Q: The target is the SRR1-like domain-containing protein from Trichophyton, possibly one domain of it, and the binder is a 74-residue minibinder. Which part of the target's surface does the binder cover? The sequences are these.
Target: MTFPTDFKIDEIVAFACGRIAQTLEDRLSPWTDIIKRRVSYQHGLICTIRKTLSKRMGARGIQCFAQDPAYTTIDYELLKMHAITTIDDPEGFLMIDDTTLVISMAPNIPVKGIIAHTAQPAMIVWDIDNGENTFCTDPTSSRLKEFLDSSYSRTEFPHDPDNFKDVAMYTKLGS
Starting binder: MKLKKNKKYILKIPSKDFSILIEAKFNPKTRIIRITYTFKIKGEIERISSKAKLTKKQLKKLPKFLKLFEEKLQ

Predicted complex (target, then binder):
Amino acid sequence: MTFPTDFKIDEIVAFACGRIAQTLEDRLSPWTDIIKRRVSYQHGLICTIRKTLSKRMGARGIQCFAQDPAYTTIDYELLKMHAITTIDDPEGFLMIDDTTLVISMAPNIPVKGIIAHTAQPAMIVWDIDNGENTFCTDPTSSRLKEFLDSSYSRTEFPHDPDNFKDVAMYTKLGS
Amino acid sequence: MKLKKNKKYILKIPSKDFSILIEAKFNPKTRIIRITYTFKIKGEIERISSKAKLTKKQLKKLPKFLKLFEEKLQ
Repeated sequence: MTFPTDFKIDEIVAFACGRIAQTLEDRLSPWTDIIKRRVSYQHGLICTIRKTLSKRMGARGIQCFAQDPAYTTIDYELLKMHAITTIDDPEGFLMIDDTTLVISMAPNIPVKGIIAHTAQPAMIVWDIDNGENTFCTDPTSSRLKEFLDSSYSRTEFPHDPDNFKDVAMYTKLGS
Repeated sequence: MKLKKNKKYILKIPSKDFSILIEAKFNPKTRIIRITYTFKIKGEIERISSKAKLTKKQLKKLPKFLKLFEEKLQ
């Protein structure tokens, strides 16, 4: 994973990574093992990106925040052990600035649309809409396409279909 | 910052088989915002709410965020 050398990232804000602590209902689902792997990988991705950015940008501390309406107190404590601060919706949207890296993987709310309307993050890592899901809660719109095409360049992201949907990484173009 | 107390902001996400209603209410005295997502899926309704006390920095961004609720995501 390669980042421009003149880029400054102060924080990572992750949306809708899913609850870590299972409910009884989760345990009864036939998709439980797949969901558990994806949740673990999504939270691990936050940590991996922080480590990569910290190494590239020196010993500078990068703050990590995660927001998911499904998080419970148990999730808060587990994430805190990994230096990830949980925040309450809509704080994640309201803290994005030009030093923020945003992570979002198949959220249950329209994260892409909200961000495209309200913010200009330095970097974006989120799922690619393949156009197949009529039940999509976070669709790609013409405004979202225009936002990405006008202000960002897309860079390569490692493919991992077992643990991630197809993912794109975007870096804000210089002025 | 000139934000209206207790104003409800509503955003709908159009979809063939479901809808999401997003409501935001902000209290300027307490600096607390409440956001509520109402999902309607095949006639069934699910609702999730969250509230947060906003910092001065977050308050500066709130007017632009609330303008979202007067436009449809397209």

A: It covers a largely greasy patch with acidic spots. On the target, the loop residues D88, D89 and P90 lead into a helix carrying E91, F93 and L94. Nearby lie P110, a second helix with G113, I114, H117 and T118, and a loop around F135, C136 and T137. The binder lays a sheet and one helix across this. All structures and binding outcomes discussed here are computed; none has been measured.

Q: Begin with strand 3 and the helix: if I introduce I41L/L62E, does predicted binding go down?

A: Yes, it is predicted to drop, and by a large margin, so the starting design stays the running best. There, the binder's I41 packs against the target's F135, and its L62 against the target's L94. The model finds no reliable docked arrangement for the mutant, so its new contacts can't be read. A charged glutamate is probably a poor partner for L94, but the two substitutions aren't separated.

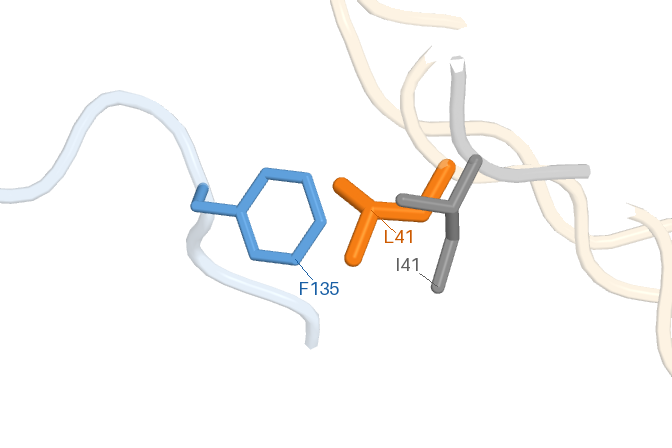
I41L, with the variant laid onto the earlier design's pose: old side chain gray, new one orange, target residue F135 blue. Dashes in these pictures mark polar contacts in a single prediction; the description keeps to bonds found in a majority of the models.

Q: Also on the helix, does K61R help or hurt?

A: It is predicted to help, plainly, and K61R becomes the running best. K61 packs on the target's L94 and its side chain hydrogen-bonds to the backbone of I96. R61 instead bonds to the backbone of L94 and M95 and forms a salt bridge with the target's D97. That added charge pairing probably favors arginine, though the whole pose also shifts.

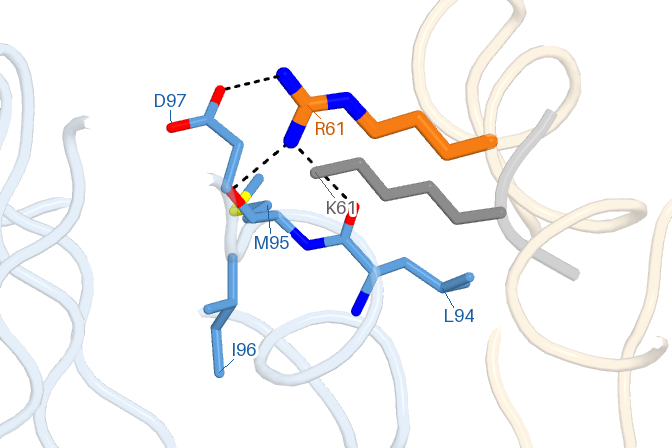
K61R beside the target's L94, M95, I96 and D97.

Q: Now the loop after the helix. Is binding to the target preserved in the L68V variant?

A: No, it's predicted to be reduced, so K61R alone remains the running best. L68 touches the target's T118, whereas V68 touches H117. The pose moves as well: the binder's F18 gains F135 and T137, while L11 loses H117 and I13 loses G113. With contacts both won and lost, no single cause stands out.

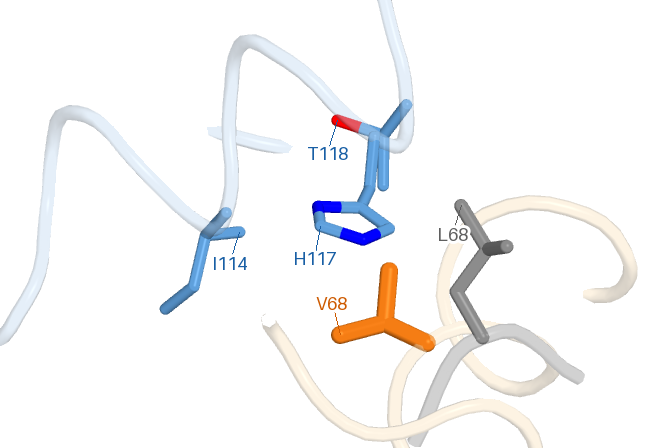
L68V, with the old binder laid onto the new pose, near the target's I114, H117 and T118.

Q: Does I13G/I35T, on strands 1 and 3, sacrifice predicted binding strength?

A: Yes, much of it is predicted to be sacrificed, and the mutant is dropped. I13 packs on the target's G113 and H117; G13 has no steady contact. T35 keeps I35's contact with the target's P90 and adds a hydrogen bond to D89. That new bond evidently doesn't make up for what the pair loses. Glycine has no side chain to fill the gap, a likely part of the trouble, but the pair can't be split.

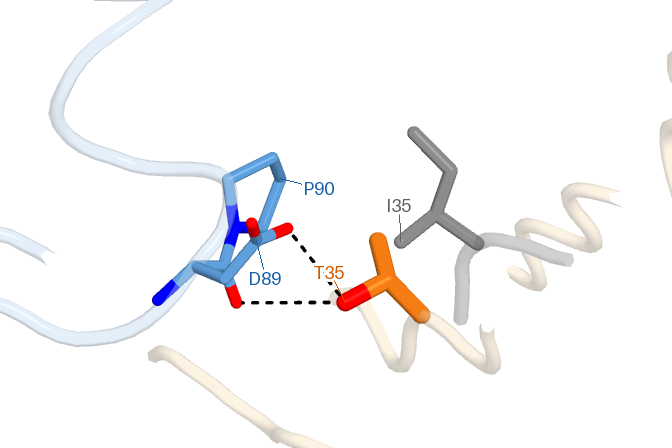
I35T beside the target's D89 and P90.

Q: We would like to know, if possible, whether the I35R variant should be considered a downgrade from the running best.

A: Yes, a large predicted downgrade, and this time a single substitution is responsible. I35 sits mid-sheet, packed on the target's P90. With R35, the model gives no dependable docked pose. A long, charged side chain probably suits this greasy contact badly, even with acidic D88 and D89 close by.

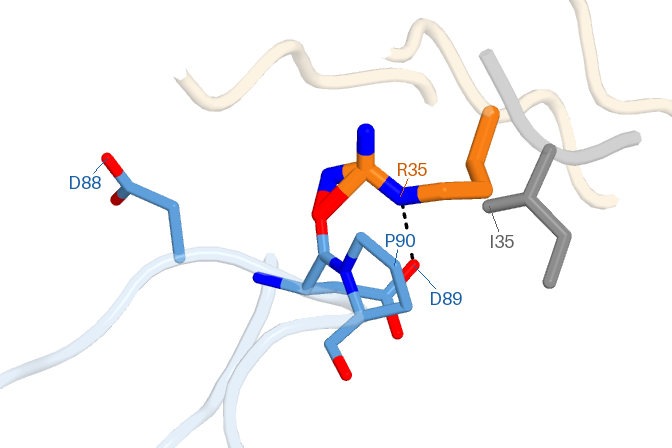
I35R beside the target's D88, D89 and P90.

Q: On strand 4, would A52S be a gain or a loss for binding to the target?

A: A loss, by prediction, so the running best is still the K61R design. A52 packs on the target's D88 and E91. S52 keeps both contacts and adds a hydrogen bond to E91, while the binder's L62 loses its contact with L94. The local contacts don't really explain the result; the extra bond just doesn't bring a predicted benefit.

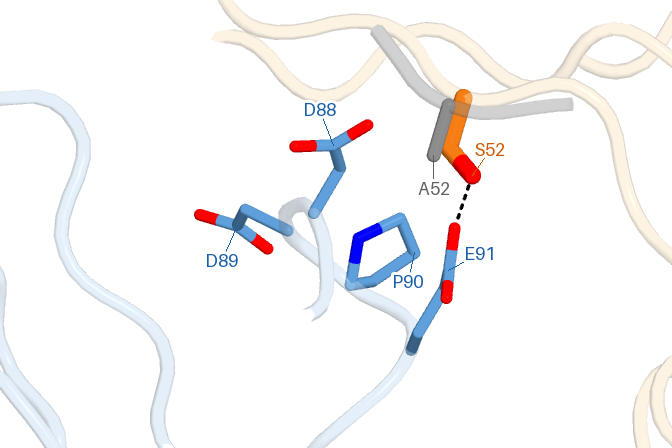
A52S beside the target's D88, D89, P90 and E91.

Q: Next come strands 3 and 4 together: if I introduce Y37L/K51E, does binding go down?

A: Yes, the prediction is a steep drop, and the mutant is not kept. Y37 hydrogen-bonds to the target's D89 and packs on D89, I109, P110 and I114. K51 only grazes D88 and D89. The mutant has no trustworthy docked pose. Leucine can't replace tyrosine's hydrogen bond, and glutamate brings negative charge near acidic residues; either could contribute, and the test doesn't say which.

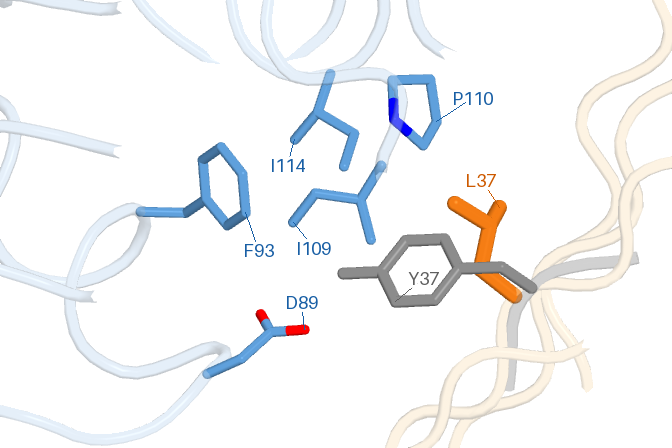
Y37L, with the variant laid onto the earlier design's pose, near the target's D89, F93, I109, P110 and I114.

Q: L68V returns here with a partner on strand 3. Does F39W/L68V help or hurt?

A: The pair is predicted to help, plainly, and both substitutions enter the running best. F39 packs only on the target's T137. W39 also reaches N108 and I109, and its side chain hydrogen-bonds to the backbone of T137. V68 again trades T118 for H117. Because L68V alone was predicted to weaken this same background, the gain probably comes from the larger aromatic ring at 39, at least alongside V68.

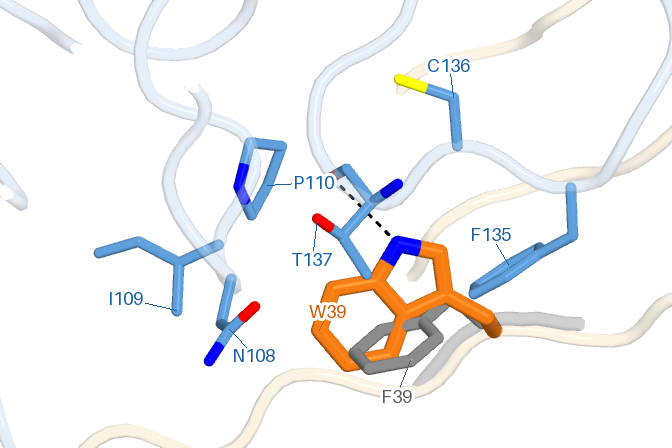
F39W beside the target's N108, I109, P110, F135, C136 and T137.

Q: Is binding to the target preserved in the Q58K/V68P variant, which changes the helix and the loop after it?

A: No, it's predicted to be reduced, and the running best stands. Q58 hydrogen-bonds to the target's E91 and packs on E91 and L94; K58 only brushes L94 and M95. V68 packs on H117, but P68 has no lasting contact. The pose shifts too. Losing contacts at both sites probably matters, though the share of each is unknown.

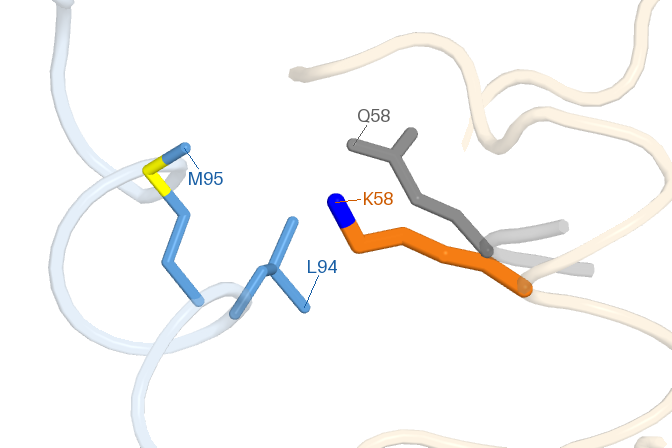
Q58K, with the old binder laid onto the new pose, near the target's L94 and M95.

Q: Does N6D, in a loop near the binder's start, sacrifice binding strength?

A: No, predicted strength is preserved, with no real difference, and the substitution isn't carried forward. Neither N6 nor D6 has a steady contact with the target, which probably explains why the added negative charge matters so little.

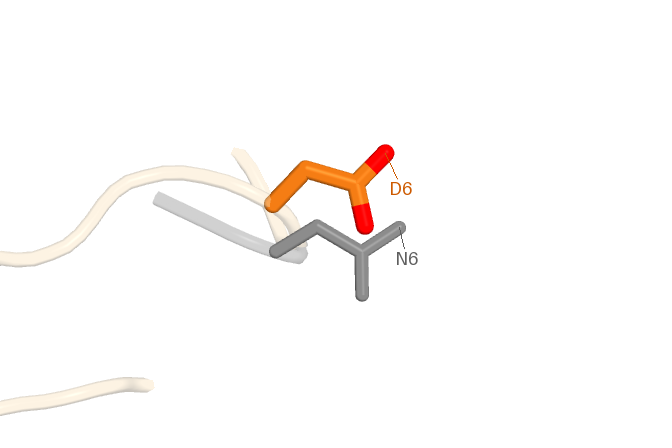
N6D, with no target residue close enough to be drawn.

Q: We would like to know, if possible, whether the D17S variant should be considered a downgrade from the running best.

A: Yes, a plain predicted downgrade. D17, in the loop between strands 1 and 2, has no steady contact, while S17 packs on the target's F135. The pose shifts with it: F18 gains C136 and T137, but L11 loses H117 and I13 loses G113 and I114. The new contact at 17 may not repay those losses on strand 1.

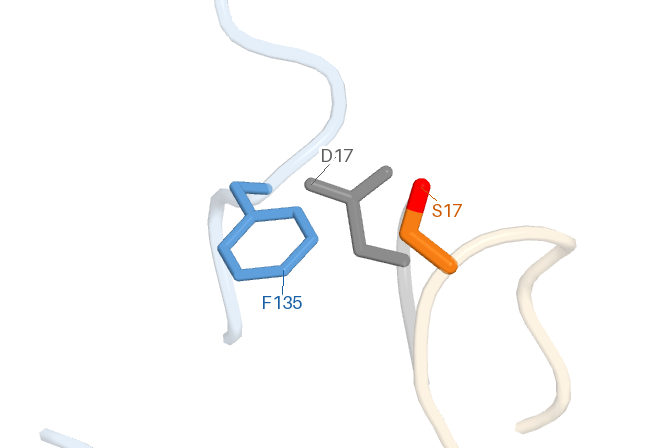
D17S, with the old binder laid onto the new pose, near the target's F135.

Q: Back at the loop after the helix, would V68I be a gain or a loss for binding to the target?

A: A predicted loss, so V68 stays. V68 packs on the target's H117; I68 packs on H117 and T118. Elsewhere, F18 loses its contact with P139. The larger side chain touches more locally without improving the prediction, and the contacts don't show why.

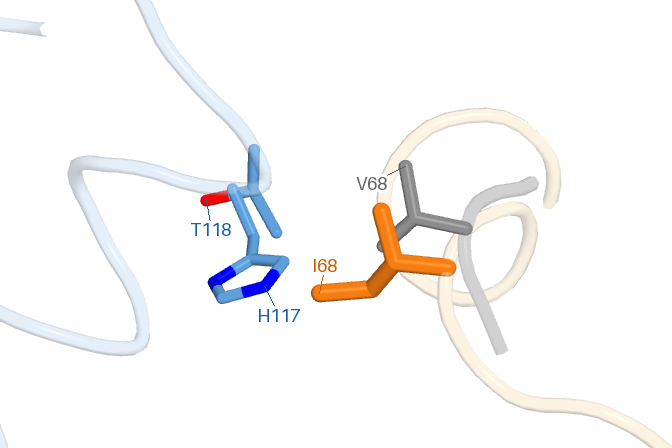
V68I beside the target's H117 and T118.

Q: On strand 1, if I introduce S15I, does binding go down?

A: Yes, it is predicted to drop. S15 packs on the target's P139, while I15 packs on T137 instead. The pose shifts, and, as with D17S, L11 loses H117 and I13 loses G113 and I114. The bulkier side chain may unsettle strand 1, but that is only an inference.

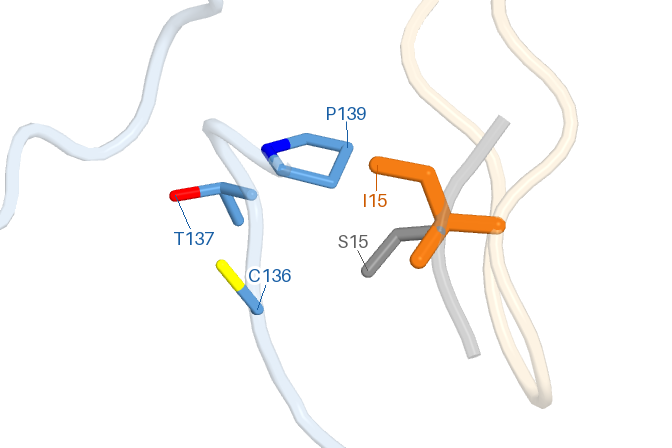
S15I, with the old binder laid onto the new pose, near the target's C136, T137 and P139.

Q: Three scattered positions now: does K4S/R31G/K57R help or hurt?

A: It is predicted to help, plainly, and all three substitutions join the running best. Positions 4 and 31 have no steady target contact before or after. On the helix, K57 has none either, but R57 forms salt bridges with the target's E11 and D97 and packs on M95. The binder's K16 also gains a hydrogen bond to N133. R57's charge pairing is the likeliest source of the gain, although no variant tests it alone.

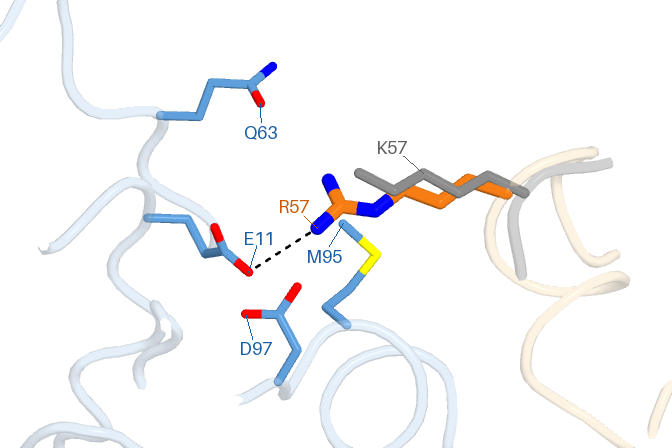
K57R beside the target's E11, Q63, M95 and D97.

Q: Is binding to the target preserved in the Y37M/I41V variant on strand 3?

A: No, it's predicted to be greatly reduced, and the mutant is discarded. Y37 hydrogen-bonds to the target's D89 and packs on D89, I109 and P110; I41 packs on F135. No credible docked pose emerges for the mutant. Methionine, like leucine earlier, is greasy but can't supply tyrosine's side-chain hydrogen bond, a plausible factor. I41V may contribute too.

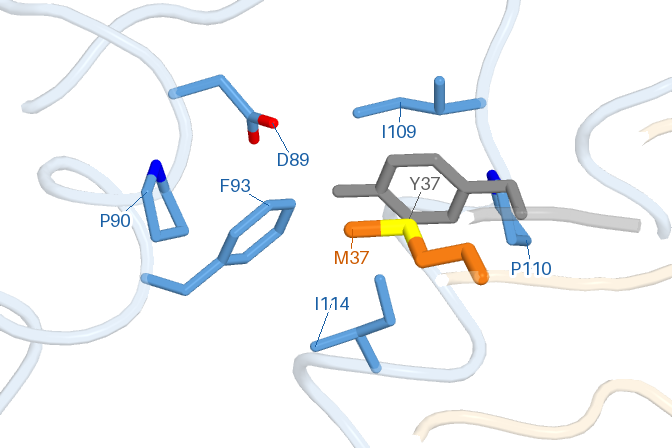
Y37M beside the target's D89, P90, F93, I109, P110 and I114.

Q: Does R61Y, back on the helix, sacrifice binding strength?

A: No, predicted strength is preserved, and the running best keeps R61. R61 bonds to the backbone of L94 and M95 and forms a salt bridge with D97. Y61 gives up that charge pairing but packs on L94, M95 and D97 and hydrogen-bonds to D97. Keeping hold of D97 may be why the two come out about even.

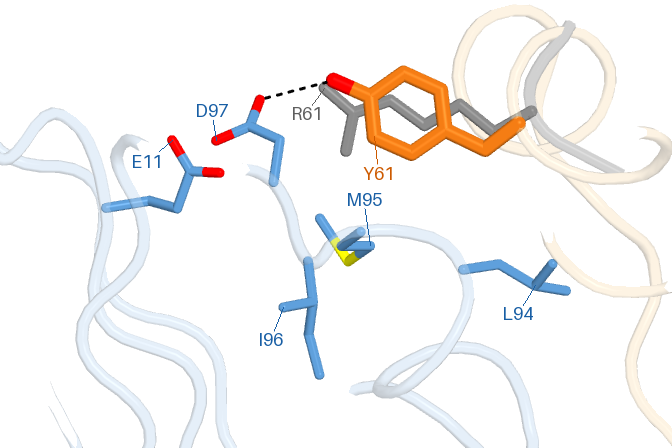
R61Y beside the target's E11, L94, M95, I96 and D97.

Q: We would like to know, if possible, whether the R61K/F65Y variant should be considered a downgrade from the running best.

A: Yes, a predicted downgrade. K61 returns to packing on L94 and bonding to the backbone of I96, without the contact to D97. Y65 keeps F65's contacts with the target's F93, L94 and I114, trading T118 for P90. The pose shifts, and L11, I13 and K16 each lose a contact. Losing D97 fits the weaker prediction, but F65Y may share the blame.

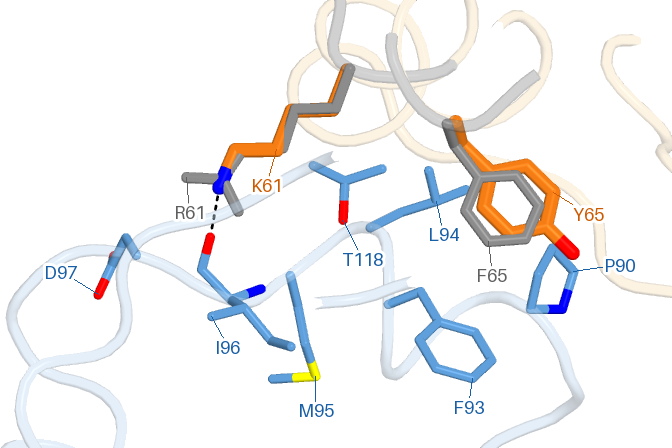
R61K and F65Y, with the old binder laid onto the new pose, near the target's P90, F93, L94, M95, I96, D97 and T118.

Q: Would L11W/S15T/R61H, spanning strand 1 and the helix, be a gain or a loss for binding to the target?

A: A predicted loss. W11 adds I114 to L11's contact with H117, and T15 packs on P139, which S15 only grazes. H61 still bonds to the backbone of L94 but no longer touches D97. Elsewhere, I13 loses G113 and K16 loses N133. The missing D97 contact is again a plausible factor, though three substitutions are mixed here.

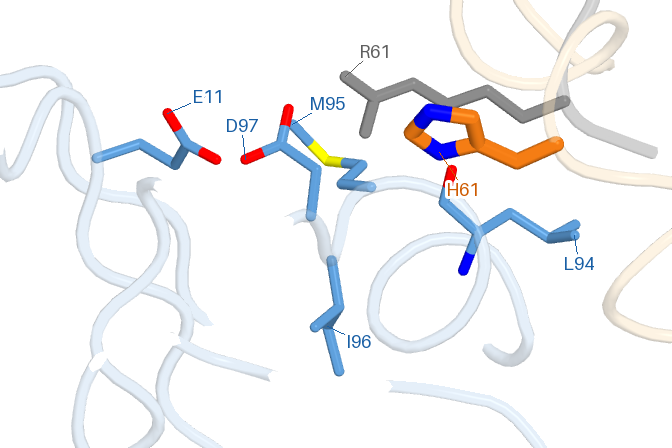
R61H beside the target's E11, L94, M95, I96 and D97.

Q: Which design is the overall best, then?

A: It is the one carrying K4S, R31G, F39W, K57R, K61R and L68V, predicted to be far better than the start.
Final binder: MKLSKNKKYILKIPSKDFSILIEAKFNPKTGIIRITYTWKIKGEIERISSKAKLTKRQLKRLPKFLKVFEEKLQ

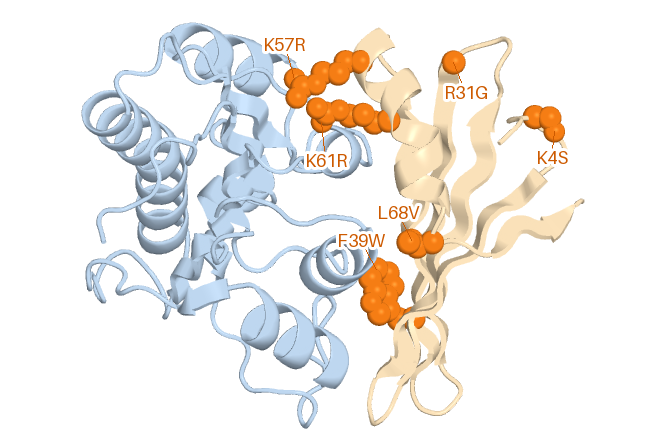
The whole final complex, target pale blue and binder pale orange, with side chains that differ from the start as orange spheres.

Q: What does this target want from a binder?

A: The predictions favor a greasy sheet with a few well-placed polar groups, flanked by a helix that answers the target's acidic residues. On that helix, position 61 favors a side chain that holds D97: arginine and tyrosine come out about level, while lysine and histidine lose that contact and fare worse, though the later tests of both included other changes. Arginine at 57 likely helps by pairing with E11 and D97. Glutamine at 58 bonds to E91 and is worth keeping, with the caution that lysine was tried only alongside V68P.

In the sheet, isoleucine at 35 suits P90, and arginine there is predicted to be very damaging. Tyrosine at 37 joins a hydrogen bond to D89 with broad packing; leucine and methionine both came with large predicted losses, each with a second change. Tryptophan at 39 looks better than phenylalanine, reaching N108, I109 and T137. Isoleucine at 41 meets F135, and its replacements failed only in company. Isoleucine at 13 also looks worth keeping, though glycine was tested only with I35T.

The predictions also advise against assuming that more contact is better. Serine at 52 and 17 and isoleucine at 68 each add a contact yet score as losses. Position 68 depends on its surroundings: valine is unfavorable alone but accepted beside W39. At 15, the original serine is the safer choice. Positions without target contact, such as 6, can be nearly neutral, but 17 shows that this isn't guaranteed.